Side-chain changes in a minibinder against a thioredoxin family protein

The surface covered by the binder had two parts: a group of loops bearing aromatic side chains and exposed backbone, and a helical stretch where nonpolar residues lay among charged ones. It belonged to a thioredoxin family protein from Bacteria candidate phyla, and the binder was a helical miniprotein of 82 residues. All structures and outcomes described here came from computation, with nothing measured in the laboratory.

Target sequence: MVTKERFLQGMTFQQYLDQMGTNKEKFMEFLREVKIRPEDREALKKLGKKLNVLVITEDWCGDALYNVPVFAKLVEGNPNVEMRVFLRDKNPDLMDQYLNQGIYRSIPVFAFFDEHMNEIARFIERPPKVTEVVEKKMLEVRRALRTEHLEEWRQAVVDEVRGLLKA

Starting binder sequence: HKYSLNELFQLVLEFAKRSSRYRDAFLKKAKGQPKALAVAEAVFNGDLDDDDADDLFLSYFSEDNEEGSSFMLSFLFFALNV

Structure prediction before any mutation:
Amino acid sequence: MVTKERFLQGMTFQQYLDQMGTNKEKFMEFLREVKIRPEDREALKKLGKKLNVLVITEDWCGDALYNVPVFAKLVEGNPNVEMRVFLRDKNPDLMDQYLNQGIYRSIPVFAFFDEHMNEIARFIERPPKVTEVVEKKMLEVRRALRTEHLEEWRQAVVDEVRGLLKA
Amino acid sequence: HKYSLNELFQLVLEFAKRSSRYRDAFLKKAKGQPKALAVAEAVFNGDLDDDDADDLFLSYFSEDNEEGSSFMLSFLFFALNV
């Protein structure tokens, strides 16, 4: 549960920008480059109701570097949207409510609330189609290890067993 | 055509820089291994450009360093469940 009081403790988007250290130049470049189609921006305006958006992010996160600028530009200039930004590692009470697959502290998080702080929707980390591509690539890496580096694979198994047994 | 171990290790760096899940798993596995942790934290938390980050990462996590490569192979095989 996220109270209105807790939500309002978050940074405005400008406050978040002002405190960024890691990736700030790339983030600002991506903000300049994002183009939002007029029909997409209009669709958000047609909701016609106050929308409170809780963002959980960190400046070191590459998924956040790619995804947060898109959202910021999508809602830019929309008077019905209020966005508040929280650092994941300083706000475990919030992060633990948006765990990916129930276990991973995956960011960015966009949690969407009505004016009464009833949760409407949530977006965690990346779109499902992007997740599928990333997972396929990792599987390719693991297959390459098993097929092209089999002796290293076998030694890693031995090393892991020795580590577990403290030998 | 195949991947070298160092090429596979660089792909892990890319995943860990993009994904908080892979970054968290990497740092958790590095806990209790001071050299691995120090290098990982410097690479993942830093303002290093991509070339400097790659160089620092491979200074320890490379096929020419038995401790670093053993860590990376264990991470690729056992710490990443998909």

Each round changed the best binder so far, called the parent, and was judged against it.

Round 1 made the change D47Y in a binder loop, where Asp47 only grazed target Gly21, Thr22 and Asn23. Predicted binding stayed about level, and the parent was kept. The tyrosine merely brushed Thr22, so the larger ring apparently found little to engage.

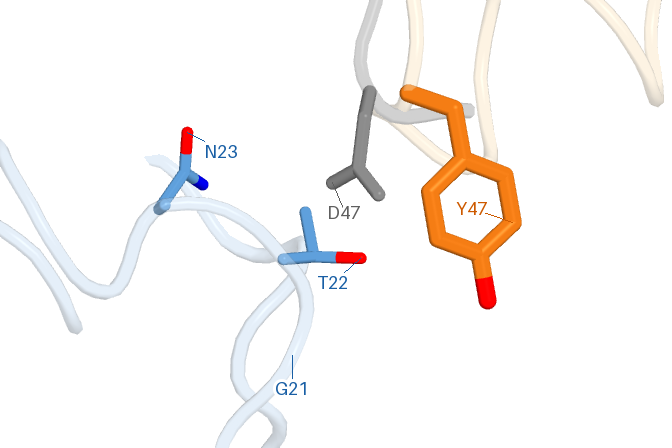
D47Y beside target Gly21, Thr22 and Asn23, with the old side chain gray, the new one orange and target residues blue. In every panel, a dashed line is a polar contact in that particular model; the description keeps to bonds found in a majority of the models.

Round 2 combined S20N and D24A in the binder's second helix. Ser20 had rested against target Trp60 and hydrogen-bonded to the backbone of Arg105 and Ile107, while Asp24 formed a salt bridge with target Arg88. The variant was expected to be a far weaker binder and was dropped. It could not be placed reliably on the target. Crowding at the serine's site, loss of the charge pair, or both may have been responsible.

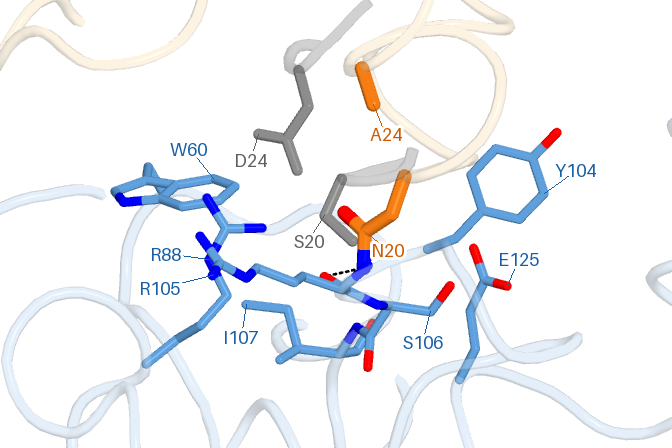
S20N and D24A with target Trp60, Arg88, Arg105 and Ile107.

In round 3, L76Q replaced a leucine in the fifth helix that touched target Leu145 and bonded through its backbone to Arg142. No real difference in binding was predicted, so leucine stayed. Glutamine lost the hydrogen bond but still lay against Leu145, and added contacts from binder Ser20 and Leu73 may have compensated.

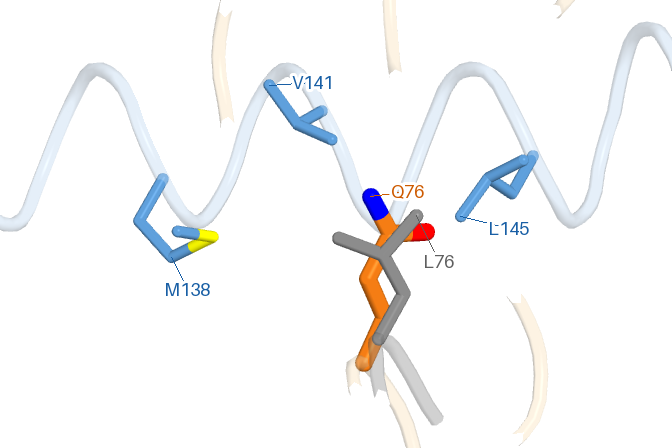
L76Q near target Met138, Val141 and Leu145.

Round 4 tried F77W next door, where the phenylalanine met target Leu145, Trp153 and Ala156. This variant was expected to bind about as well as the parent and was not retained. Tryptophan kept only Trp153 of those partners, while binder Leu76 gained target Val141. Extra aromatic bulk seemed to offer no net benefit.

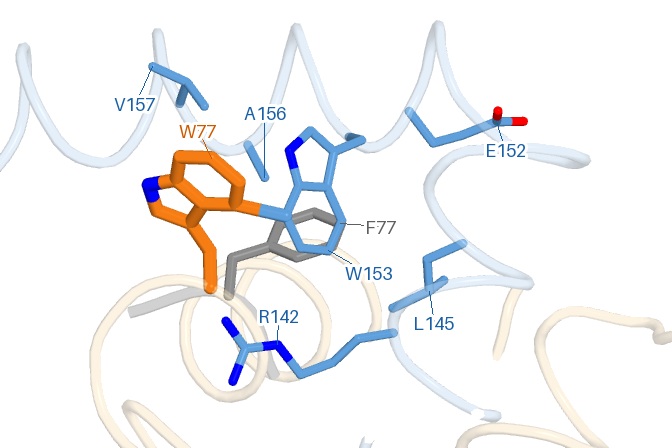
F77W among target Leu145, Trp153 and Ala156.

Round 5 introduced K17L in the first helix, where Lys17 made a backbone-to-backbone hydrogen bond with target Gly62. The result was expected to be a stronger binder and became the parent. Leucine kept that bond and added no contact of its own. Elsewhere, binder Leu48 settled against target Asn23 and Leu65, with a backbone hydrogen bond to Asn23, while binder Phe78 lost target Val157. The benefit was perhaps indirect, through the seating of the Leu48 loop.

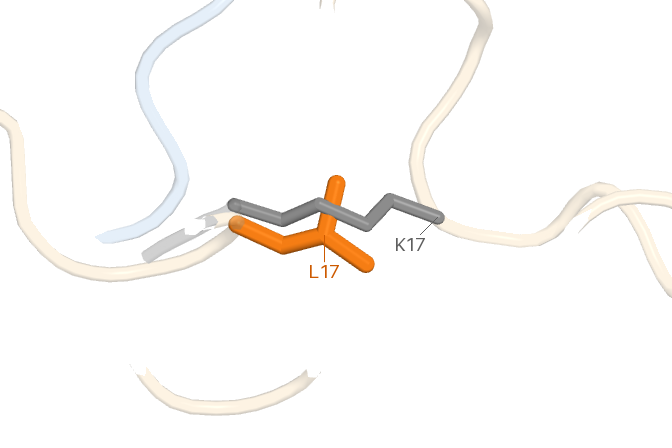
K17L, with no target residue near enough to be drawn.

Round 6 paired L48I, at that loop contact with target Asn23 and Leu65, with S70A, at a serine hydrogen-bonded to target Asp159. A weaker binder was predicted, and both changes were discarded. Neither new residue held a steady contact, and binder Asp47 lost its bond to the target's Asn23 backbone. A new salt bridge from binder Asp50 to target Lys26 apparently could not make up for this, although the cost could not be assigned to either change alone.

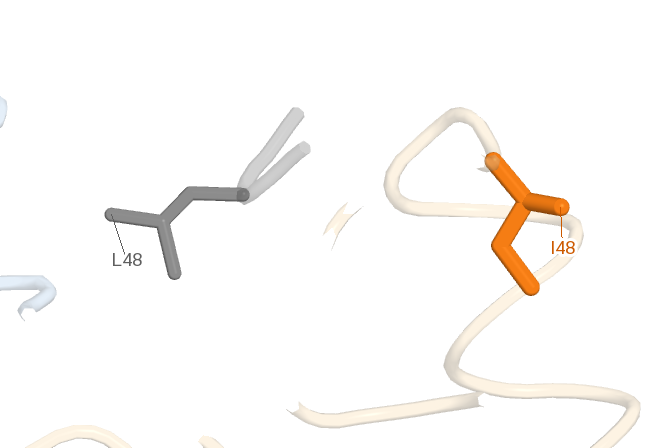
L48I, with the parent laid onto the new pose and no target residue close enough to show.

In round 7, S19H altered a loop serine that lightly touched target Asp63, Glu125 and Arg126. The variant was expected to be a weaker binder, so the parent stood. Histidine hydrogen-bonded to Asp63 and Arg126 and leaned on the arginine, but binder Asp47 and Leu48 lost their hold on target Asn23. The local gains seemed to come at a greater cost elsewhere.

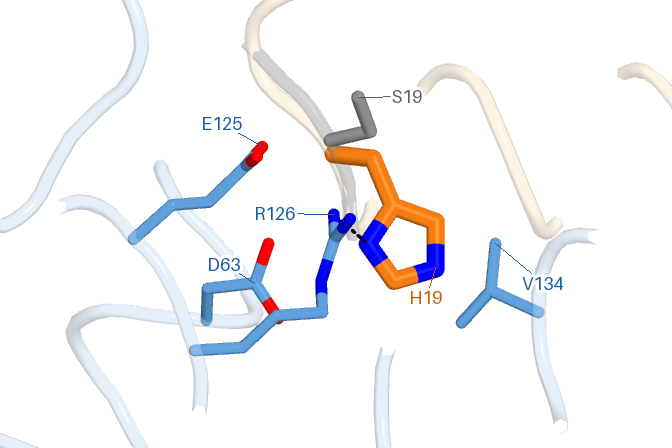
S19H with target Asp63, Glu125 and Arg126.

Round 8 brought F15E to the first helix, where the ring had lain against target Val134, Lys137 and Met138. This was expected to give a stronger binder, and it was carried forward with K17L. Glutamate formed a salt bridge with target Arg126, binder Ser19 gained a hydrogen bond to target Glu125, and binder Arg23 no longer sat close to the like charge of target Arg88. Pairing with Arg126 probably mattered more here than covering nonpolar surface.

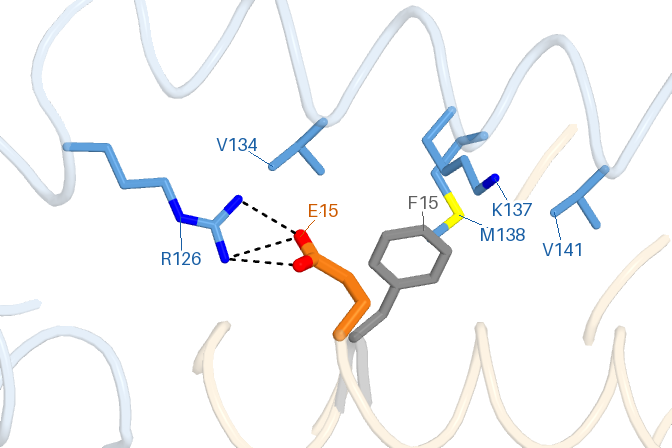
F15E among target Arg126, Val134, Lys137 and Met138.

Round 9 tested L48F. In this parent, Leu48 touched target Leu65 and bonded through its backbone to Asn23. Expected binding was essentially unchanged, and leucine remained. Phenylalanine kept both contacts and also reached target Gly62 and Tyr66, but a salt bridge from binder Lys29 to target Glu160 disappeared, possibly offsetting the gain.

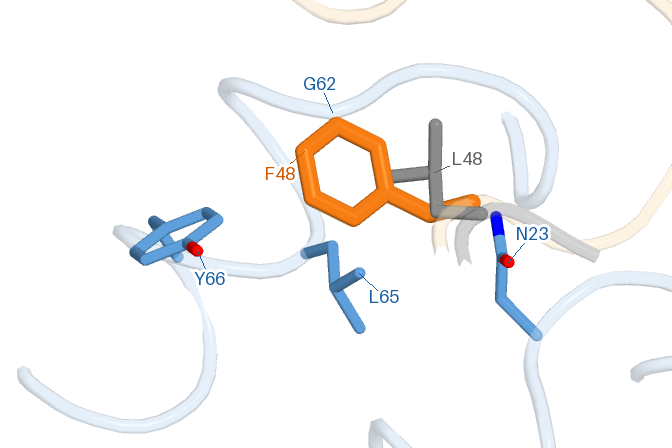
L48F beside target Asn23, Gly62, Leu65 and Tyr66.

Round 10 joined S20K with L48H, changing the serine that met target Trp60, Arg105 and Ile107 and the leucine that met Asn23 and Leu65. The prediction was for a far weaker binder, which was set aside. No dependable bound arrangement emerged. As in round 2, a larger residue had replaced Ser20, suggesting a tight site, though neither round changed that serine alone.

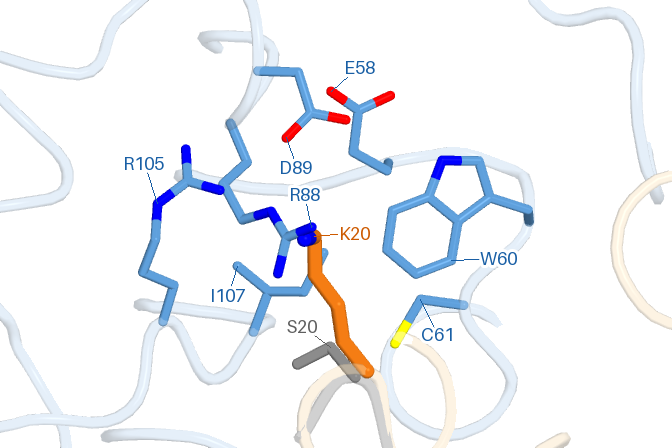
S20K, with the variant laid onto the parent's pose, near target Trp60, Arg88, Arg105 and Ile107.

In round 11, E15D shortened the binder side chain paired with target Arg126 by one carbon. The aspartate version was expected to be a weaker binder, and glutamate was kept. Aspartate only skimmed target Arg126, Val134 and Met138, and binder Ser20 lost its bond to the target's Arg105 backbone. Negative charge was apparently insufficient without the reach to form the salt bridge.

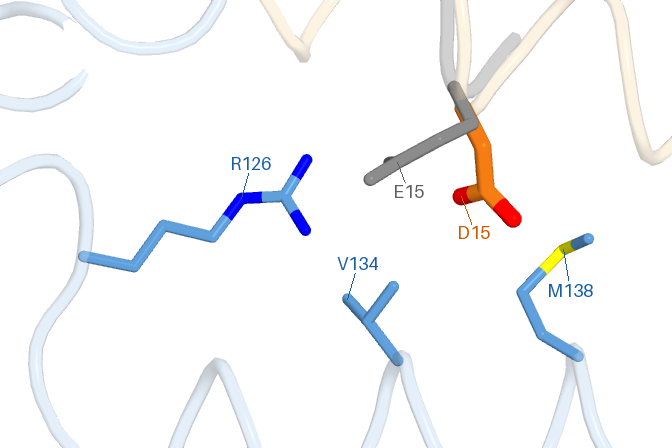
E15D with target Arg126, Val134 and Met138.

Round 12 made R23F and K29N in the second helix, where Arg23 lay against target Trp60 and Lys29 paired with target Glu160. Together they were expected to yield a far weaker binder, and neither was adopted. The modelled complex was too uncertain to reveal new contacts. Losing either interaction could have mattered, since arginine can stack its charge on a tryptophan ring and asparagine cannot form a salt bridge.

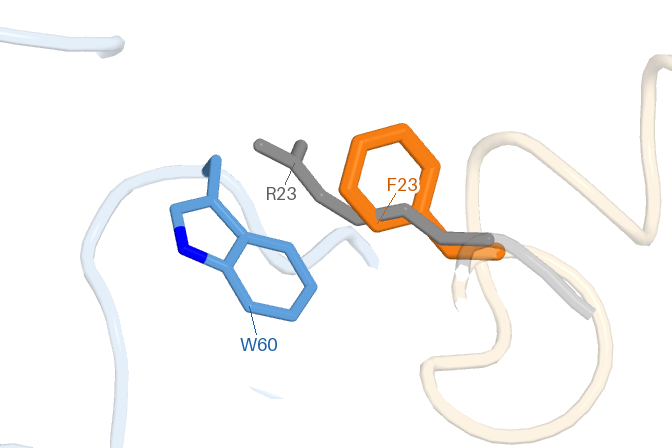
R23F next to target Trp60.

Round 13 returned to the loop with L48R, replacing the leucine beside target Asn23 and Leu65. The variant was predicted to be neither stronger nor weaker, leaving the parent in place. Arginine preserved the backbone bond and the Leu65 contact, presumably using the nonpolar stem of its side chain, although binder His1 and Lys2 let go of target Glu148.

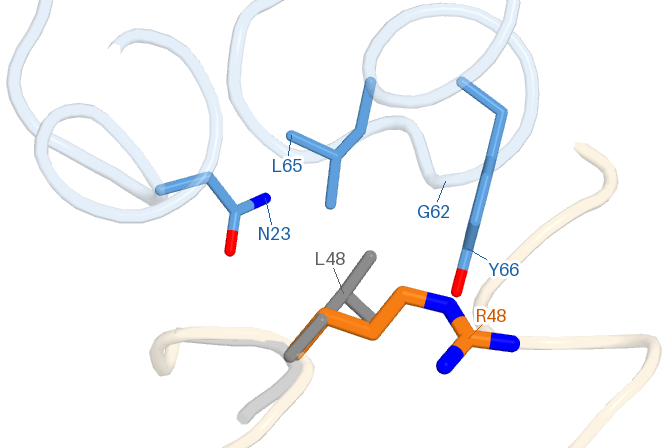
L48R near target Asn23, Gly62, Leu65 and Tyr66.

Round 14 placed a smaller residue at the same contacts with L48V. Again a comparable binder was expected, and leucine stayed. Valine kept the backbone bond and touched both target Asn23 and Leu65. Since valine branches near the backbone as isoleucine does, branching alone seemed an unlikely explanation for round 6.

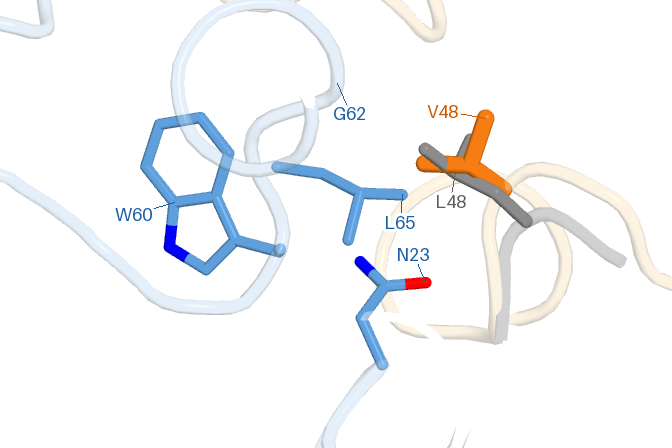
L48V with target Asn23, Trp60, Gly62 and Leu65.

In round 15, S74N changed a fifth-helix serine that hydrogen-bonded to target Glu160. Predicted strength held roughly steady, so the change was not kept. Asparagine bonded to the same glutamate, suggesting that either small donor would serve.

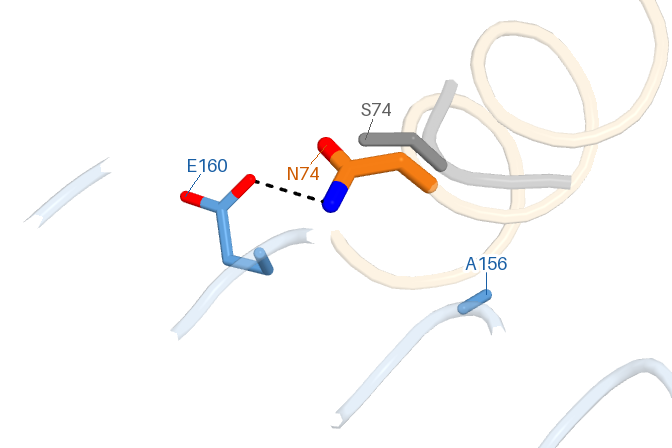
S74N beside target Ala156 and Glu160.

Round 16 combined F77I and N81P. In this parent, Phe77 contacted only target Trp153, and Asn81, in the binder's tail, had no lasting partner. The pair was expected to make a far stronger binder, and both were kept. Ile77 nestled against target Leu145 and Trp153 and bonded through its backbone to Arg142, while Pro81 met target Tyr104. Binder Arg21 gained a salt bridge with target Glu135 and binder Tyr22 reached target Val134, though a few contacts were lost, including binder Lys29's bridge to Glu160. Isoleucine may have fitted more closely and proline may have stiffened the tail, but their contributions were not separated.

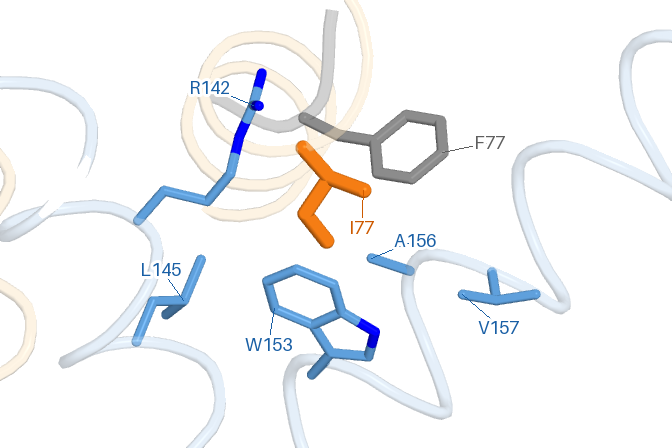
F77I among target Arg142, Leu145 and Trp153.

The best design overall was that of round 16, carrying F15E, K17L, F77I and N81P. It was expected to be a far stronger binder than the starting design.

Final binder sequence: HKYSLNELFQLVLEEALRSSRYRDAFLKKAKGQPKALAVAEAVFNGDLDDDDADDLFLSYFSEDNEEGSSFMLSFLIFALPV

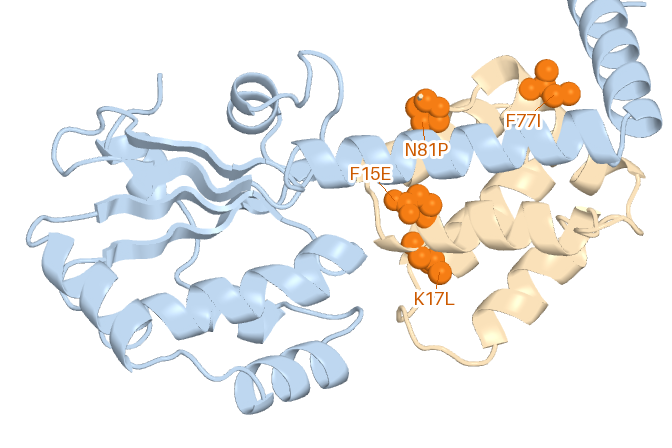
The whole final complex, with the target pale blue, the binder pale orange and side chains that differ from the start as orange spheres.

On the target's loops and their surroundings, the predictions favored keeping a small hydrogen-bonding serine at binder position 20, arginine at 23 against target Trp60, and aspartate at 24 opposite target Arg88, although the evidence for each came from paired changes. They also favored a full-length glutamate at 15 to reach target Arg126, and leucine over lysine at 17. Position 48 accepted varied side chains where the backbone bond to target Asn23 and the contact with Leu65 survived.

Along the target's helical stretch, the favored design used nonpolar residues at binder positions 8, 11, 73, 76, 77 and 80 to cover target Met138, Val141, Leu145 and Trp153, with isoleucine at 77 accompanied by proline at 81. The predictions argued against enlarging binder Ser19 or Ser20, shortening Glu15, or loosening the loop beside target Asn23, and they gave no reward for extra aromatic bulk at binder positions 47, 48 or 77.